# Editing a nanobody against a Bacillaceae helix-turn-helix protein

The target was a helix-turn-helix conjugative transposon-like domain-containing protein from Bacillaceae.

Target sequence (possibly a single domain): MKEWRRLIEQAQEGHEASREKILEKLEPKINKSLRQTTYQNREDLKQELIIKTLTAIQEFDTRSVPGFWHFVQETAPPKAARQAGK

Starting nanobody, numbered sequentially like the target: QVQLQESGGGLVQAGGSLRLSCAASGRTSSTNYMGWFRKAPGKEREFVAAINLYAGSTYYADSVKGRFAFSRDNAKNTVYLQMNSLKPEDTAVYYCVAKGSFSGSPSDESNYNYWGQGTQVTVSS

The two are predicted to dock like this:
Amino acid sequence: MKEWRRLIEQAQEGHEASREKILEKLEPKINKSLRQTTYQNREDLKQELIIKTLTAIQEFDTRSVPGFWHFVQETAPPKAARQAGK
Amino acid sequence: QVQLQESGGGLVQAGGSLRLSCAASGRTSSTNYMGWFRKAPGKEREFVAAINLYAGSTYYADSVKGRFAFSRDNAKNTVYLQMNSLKPEDTAVYYCVAKGSFSGSPSDESNYNYWGQGTQVTVSS
């Protein structure tokens, strides 16, 4: 939708309020994705998904199909981030 | 479960400065905002400031804008509140707070799940 494109473009320009709004809007989808993992891993994965979402804002081409949430889901969490405490 | 420990309170002359610290421990990935509320004798608790720990956006009560500023130490899960140009009206117990949702106003105390025990700030005239 045009609202999503505008939010992402504003966030790409450095608008912190737009980043905040994107996180608020995606929180239900993030939580839904976490239900597909073990209970013990959900807190760490939640943090990784939030960080991935913020990173994806800067990389996303707002003219692309499919949309932003699909783009976030196609990127695997960084392996180093998951194993940093090893 | 998140535990919040405030420090940095004390006695300071009007016009002076003080830096409050709030260190978070426990399940810190459960916190999306951190902030401060304050309680002065005979007054209701009031919002002071908050920061979205991921987006970086900050919020300040009108009474402290331009005088108080957030910073943070990512390595220590700690936020700081720099308080400049302090006035006697800033005298209060300052409570560190944290919330685990991006939804809900960061200035509404009912949205905060975790509360520290408070640190006293006293500004003498």

All structures and binding effects described here were computed, and none was measured.

## Trial 1: Y54F/S101D

With Y54F/S101D, predicted binding fell sharply below that of the starting design, the first template. In CDR2, Y54 had rested against the target's Q47 and I50, while S101 in CDR3 had hydrogen-bonded to the target's E27. The variant could not be placed reliably on the target. Aspartate may have repelled E27, but the loss of the tyrosine hydroxyl could also have contributed.

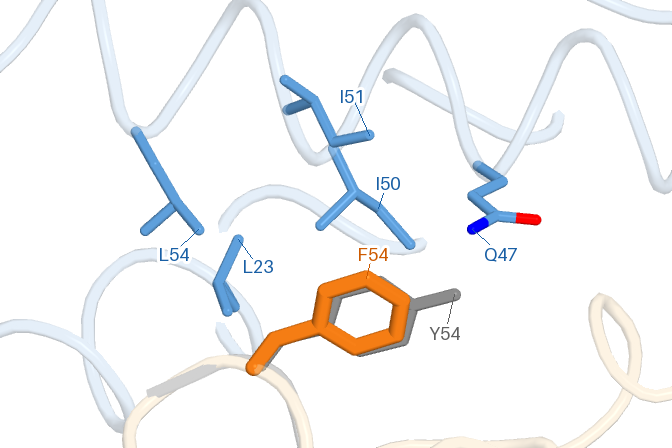
Y54F beside target L23, Q47, I50, I51 and L54, with the old side chain gray, the new one orange and target residues blue. Here and below, any dashes link polar atoms that lie close in one sampled model; the text follows the consensus of the predictions, so the two can differ.

## Trial 2: S30K/Y54F

The edits S30K/Y54F brought a decline in predicted binding. S30 in CDR1 had hydrogen-bonded to the target's E43, and although lysine offered a complementary charge, no dependable binding geometry emerged. Both trials containing Y54F had lost ground, casting suspicion on removing the hydroxyl, though neither tested that alone.

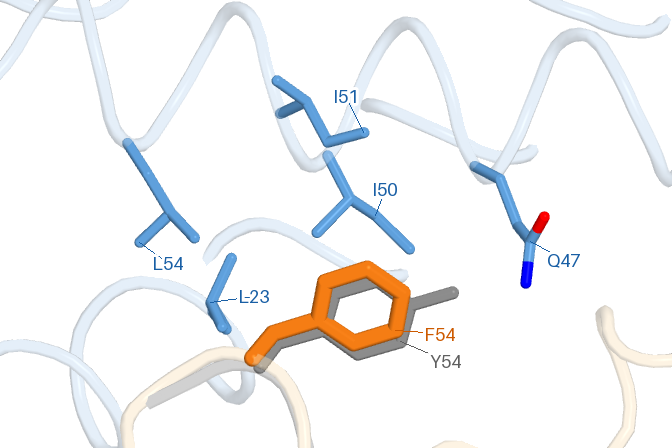
Y54F with target L23, Q47, I50, I51 and L54.

## Trial 3: N52Y/S101D

Given N52Y/S101D, the template was predicted to remain much the better binder. N52 in CDR2 had hydrogen-bonded to the target's E20, as had the binder's Y33, S57 and Y59. The variant's placement was uncertain. A bulky ring might have crowded this polar cluster, and D101 might again have repelled the target's E27.

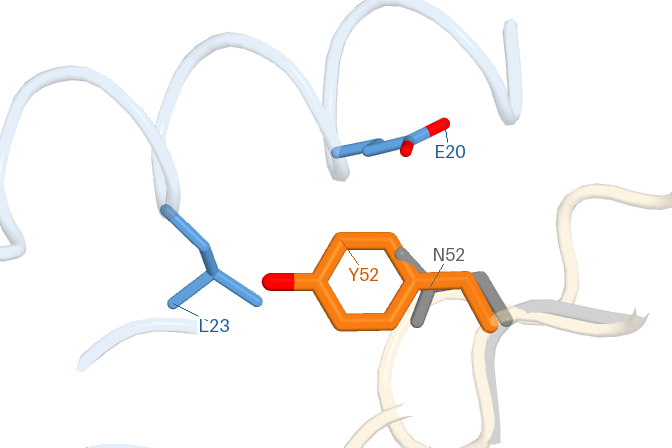
N52Y with target E20 and L23.

## Trial 4: N52S/A55H

The expectation for N52S/A55H was much weaker binding. In CDR2, A55 had fitted against the target's R19 and E20, with a backbone hydrogen bond to R19. Histidine may have been too large there, or serine too short to replace N52's bond to E20. The model settled on no clear pose that could distinguish these explanations.

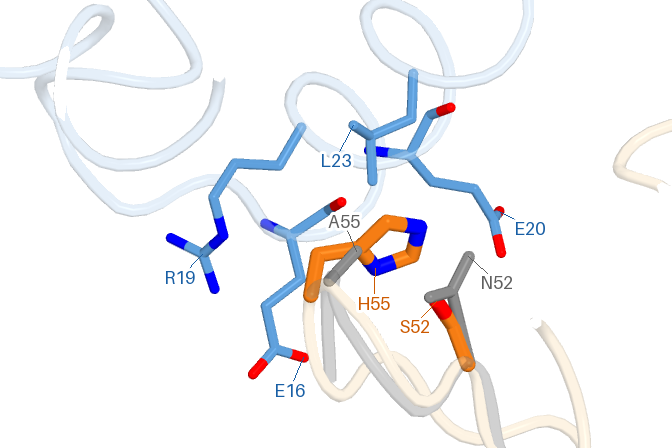
A55H/N52S laid onto the template's pose, with target E16, R19, E20 and L23.

## Trial 5: F102Y

For F102Y, the predicted direction of binding was downward. F102 in CDR3 had lain against the target's L23, E24, E27 and I50, and its backbone had hydrogen-bonded to E27. A single added hydroxyl left the pose in doubt, suggesting that this partly hydrophobic site had little room for a larger or more polar ring.

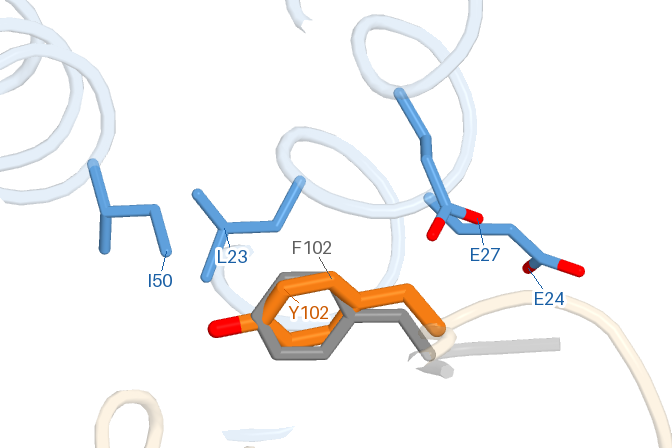
F102Y with target L23, E24, E27 and I50.

## Trial 6: F102W/S103H

When F102W/S103H was introduced, modelled binding declined. Both CDR3 side chains grew, one at the phenylalanine's site and the other where S103 had only grazed the target's E24 and E27. No reliable complex resulted. Crowding at position 102 would fit the previous trial, although histidine may have shared the blame.

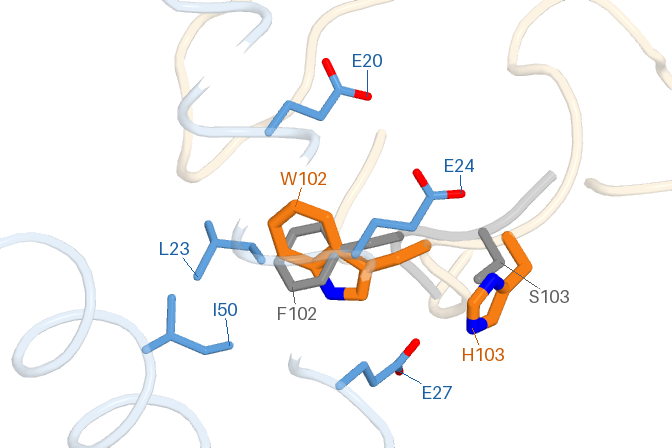
F102W/S103H with target E20, L23, E24, E27 and I50.

## Trial 7: R27M

With R27M in place, the nanobody was predicted to roughly match the template. R27 in CDR1 had made only marginal contact with the target's E43, whereas methionine lay against it. Elsewhere, A55 lost its backbone bond to the target's R19. The arginine's charge seemed dispensable in this setting, but the edit was not kept.

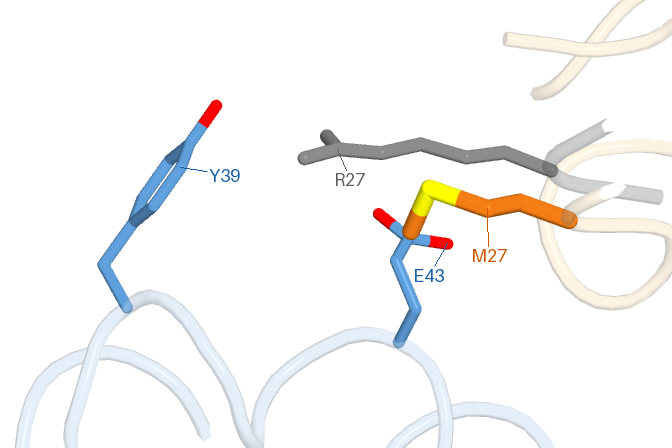
R27M with target Y39 and E43.

## Trial 8: S57R/S103T

The prediction was that S57R/S103T strengthened binding greatly. In CDR2, S57 had offered a hydrogen bond to the target's E20. Arginine formed a salt bridge with that glutamate and extended along E16, A17 and E20, its length and charge suiting this acidic stretch of helix.

In CDR3, T103 replaced serine's glancing contact with side-chain and backbone hydrogen bonds to the target's E27. The binder's N32 also gained a hydrogen bond to the target's K46. This trial alone could not divide the credit, and both edits entered the template.

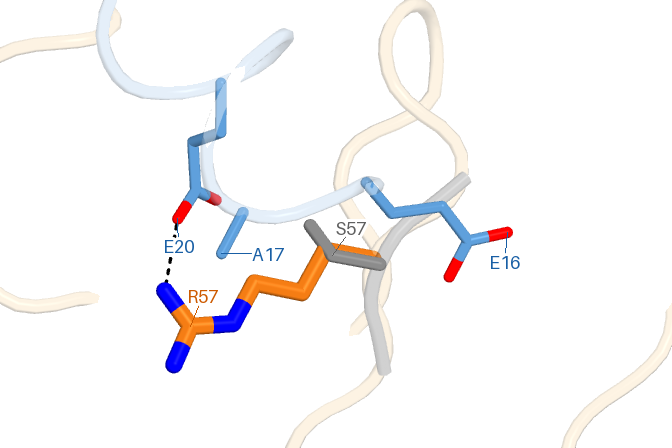
S57R with target E16, A17 and E20.

## Trial 9: R27L/Y33G

Under R27L/Y33G, computed binding moved steeply downward, and the pose became uncertain. In the new template, R27 had leaned on the target's E43, while Y33 in CDR1 had both pressed against and hydrogen-bonded to the target's E20. Glycine removed the ring and hydroxyl together. Since methionine had earlier been tolerated at position 27, Y33G was the likelier cause, though it was not isolated.

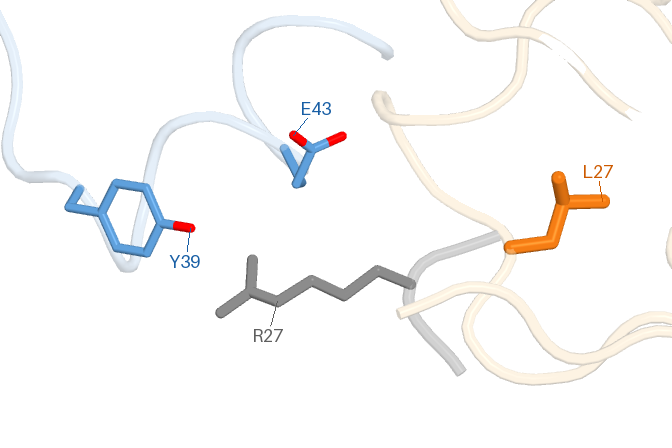
R27L laid onto the template's pose, with target Y39 and E43.

## Trial 10: A55P/G100F

Introducing A55P/G100F led to a large predicted decline. A55 had nestled against the target's R19 and E20, and G100 in CDR3 had just brushed the target's E27 and K46. No convincing pose remained. Proline restricts the backbone, and phenylalanine adds a ring where there was no side chain, so either could have distorted its loop.

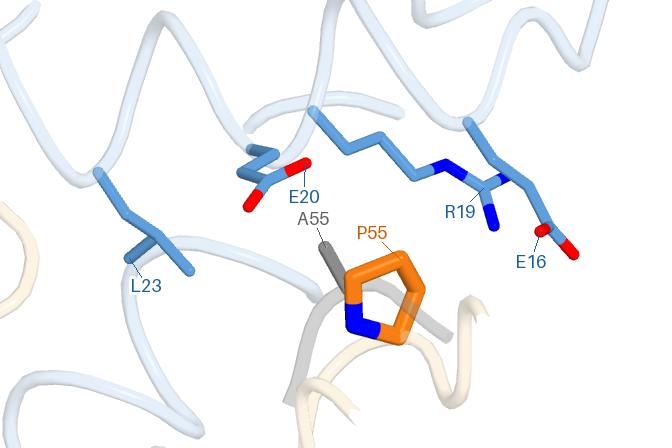
A55P with target E16, R19, E20 and L23.

## Trial 11: S29K/S30R

Carrying S29K/S30R, the nanobody was predicted to outperform the template. In CDR1, S29 had lain against the target's Q47, and the backbone of S30 had hydrogen-bonded to the target's E43 and K46. K29 kept the Q47 contact and reached the target's D44 to form a salt bridge, while R30 formed another with E43.

Two long, positive side chains thus met two neighboring acids, a plausible source of the gain. Y54 also acquired a hydrogen bond to the target's Q47, while N32 lost its bond to K46. Both edits were carried forward.

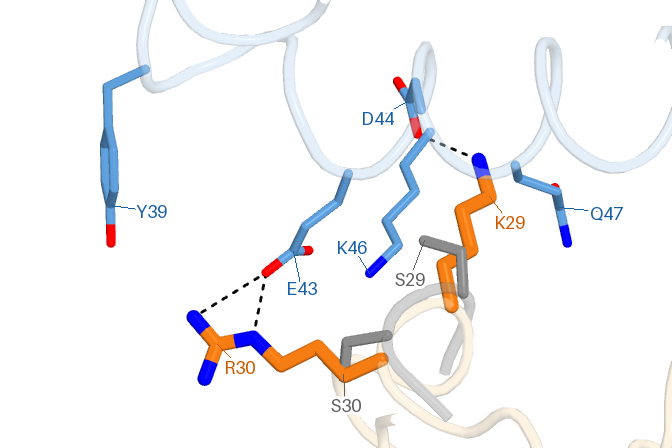
S29K/S30R with target Y39, E43, D44, K46 and Q47.

## Trial 12: T103S

The reversion T103S was expected to leave binding about the same. Threonine's hydrogen bonds to the target's E27 gave way to faint contact with E24 and E27, and K29 gained contact with the target's E43. Those bonds apparently added little, which pointed to R57 as the main contributor in trial 8. The template kept T103.

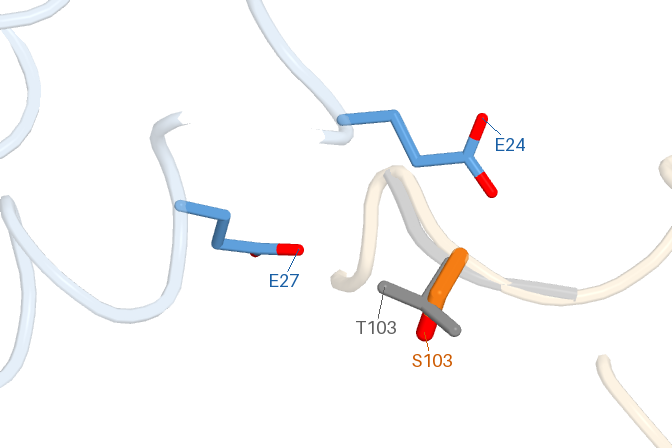
T103S with target E24 and E27.

## Trial 13: N52S/R57S

For N52S/R57S, predicted binding ran far downward. S52 scarcely reached the target's E20, to which asparagine had hydrogen-bonded. S57 hydrogen-bonded to E20 and the target's E16 backbone, but lacked arginine's salt bridge and broad contact with the helix. R27 gained contact with the target's E43. The result suggested that short polar side chains served the E20 site poorly, without separating the two edits.

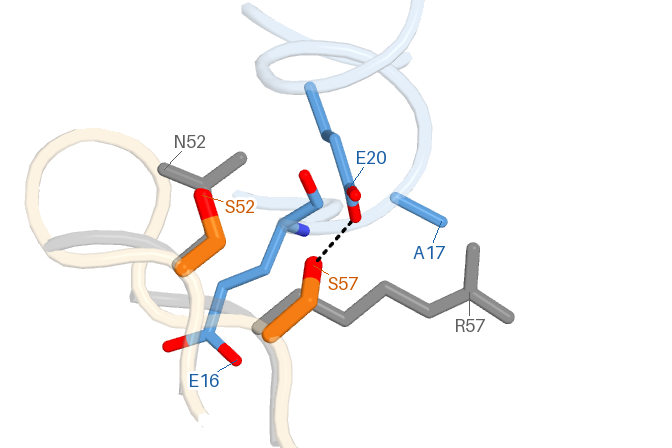
R57S/N52S with target E16, A17 and E20.

## Trial 14: A55G/G100A

The change A55G/G100A produced a severe decline in modelled binding, with no trustworthy pose. It removed the methyl group that had sat against the target's R19 and E20, and added one near the target's E27 and K46. Lost contact and greater flexibility at position 55 could explain this, as could a need for glycine at position 100.

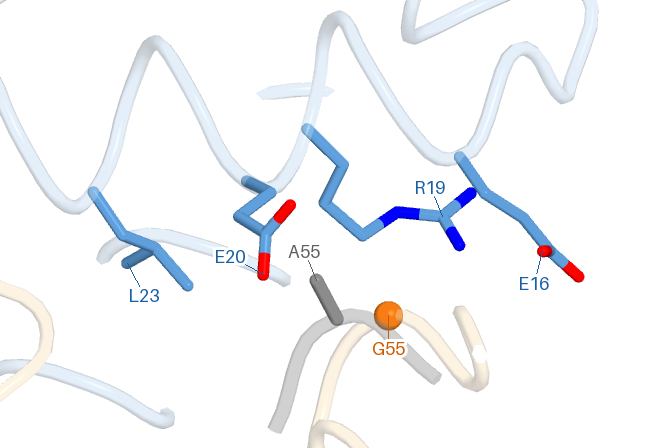
A55G with target E16, R19, E20 and L23.

## Trial 15: K29S/T103S

Against K29S/T103S, the template was predicted to stay the better binder. S29 hydrogen-bonded to the target's E43 but gave up lysine's salt bridge to D44 and contact with Q47. The binder's R27 lost a salt bridge to E43, and Y54 its hydrogen bond to Q47. S103 again shed the bonds to the target's E27. Because T103S alone had made little difference, the decline probably came from losing K29.

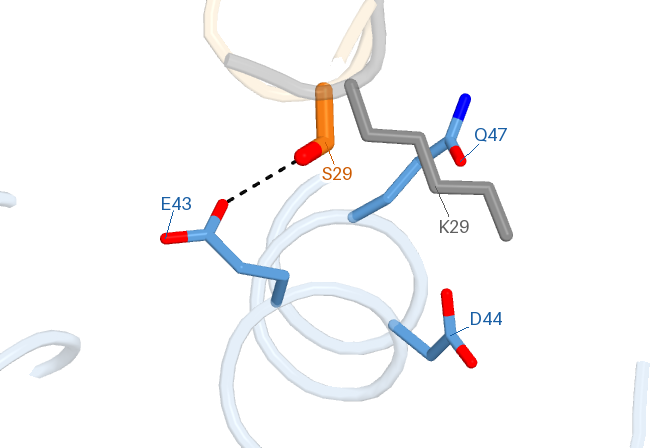
K29S with target E43, D44 and Q47.

## Trial 16: R30F/Y59L

The model suggested that R30F/Y59L weakened binding greatly. F30 lay against the target's R42, E43 and K46 and made a backbone hydrogen bond to K46, but could not preserve arginine's salt bridge to E43. In CDR2, Y59 had touched and hydrogen-bonded to the target's E20, whereas leucine made no lasting contact.

The binder's R27 and T28 picked up contacts around the target's Y39 and E43, while K29 no longer rested on D44 and Y54 lost its hold on Q47. The new contacts apparently did not compensate for withdrawing partners from two glutamates.

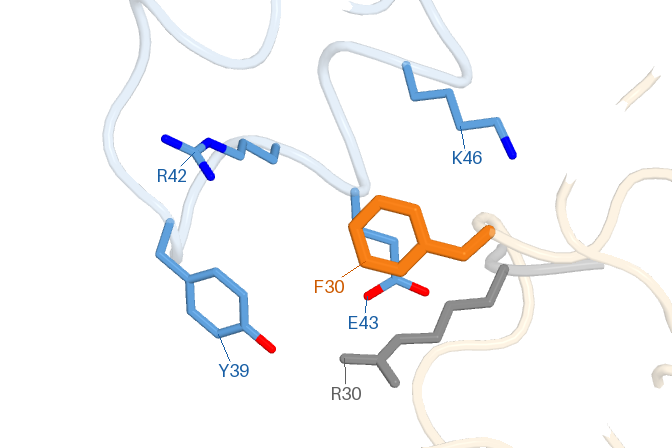
R30F with target Y39, R42, E43 and K46.

## Trial 17: S101A

With S101A, predicted binding moved in neither direction to any clear extent. Serine's hydrogen bond to the target's E27 disappeared, leaving alanine in slight contact. The hydroxyl therefore seemed optional, and the earlier S101D variants may have suffered from the added charge or their accompanying edits. S101 stayed in the template.

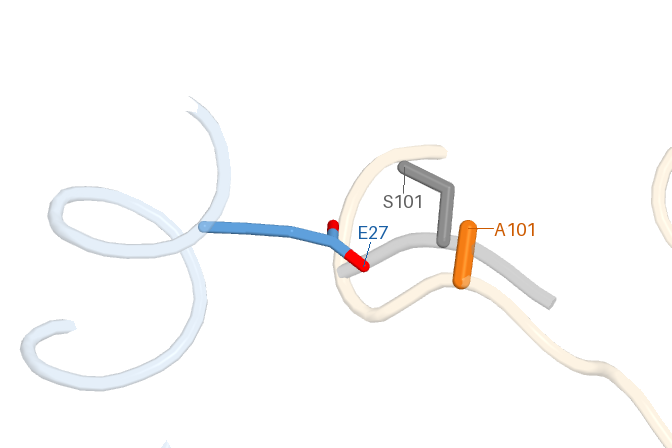
S101A with target E27.

## Trial 18: N32L

The edit N32L brought an improvement in predicted binding and was kept. In CDR1, asparagine had lightly touched the target's E27 and I50. Leucine touched these and K46 just as lightly, while R27 gained contact with the target's E43. These small differences did not explain the gain, although a nonpolar side chain may have suited the neighborhood of I50 or steadied the loop.

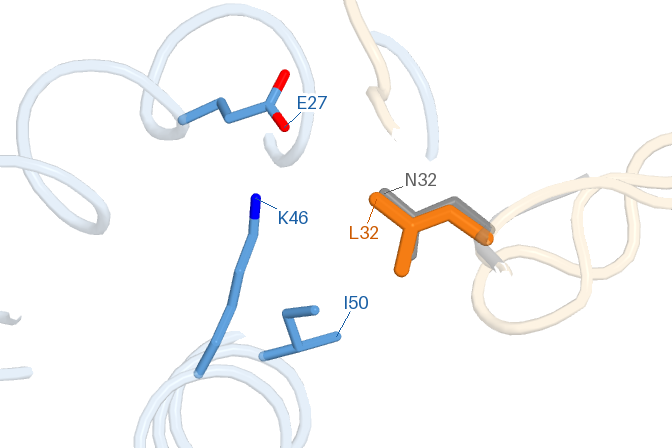
N32L with target E27, K46 and I50.

## The final design

The best design overall carried S29K/S30R/N32L/S57R/S103T. It had a confidently modelled interface and was predicted to bind far better than the starting nanobody.

Final sequence: QVQLQESGGGLVQAGGSLRLSCAASGRTKRTLYMGWFRKAPGKEREFVAAINLYAGRTYYADSVKGRFAFSRDNAKNTVYLQMNSLKPEDTAVYYCVAKGSFTGSPSDESNYNYWGQGTQVTVSS

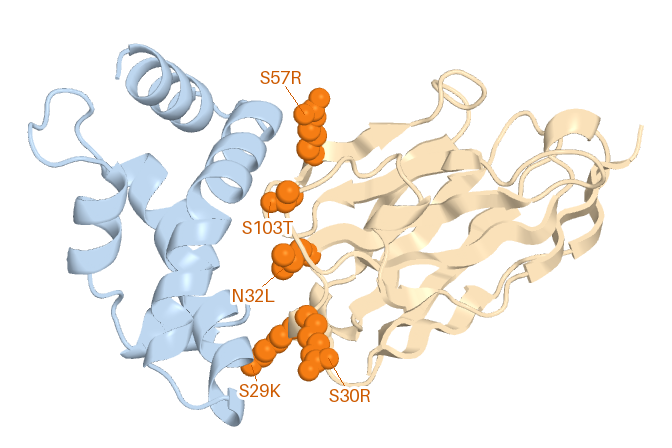
The final complex, with the target pale blue, the binder pale orange and side chains that differ from the start as orange spheres.

## What the target wants from a binder

The predictions favored long, positive side chains facing the target's acidic helical surfaces. The binder's R57 paired with the target's E20, which also took hydrogen bonds from Y33, N52 and Y59. In CDR1, K29 paired with the target's D44, and R30 and the more replaceable R27 with its E43.

Between these patches, the predictions favored keeping the binder's aromatic rings: F102 against the target's L23, E24, E27 and I50, and Y54 against its Q47, I50 and L54. Leucine was preferred to asparagine at binder position 32, while the hydrogen bonds from S101 and T103 to the target's E27 could each be spared.

The predictions disfavored a larger ring at position 102 and, on the less certain evidence of paired edits, aspartate at 101, removal of the Y54 hydroxyl, replacement of A55 or G100, and loss of the side chains surrounding the target's E20.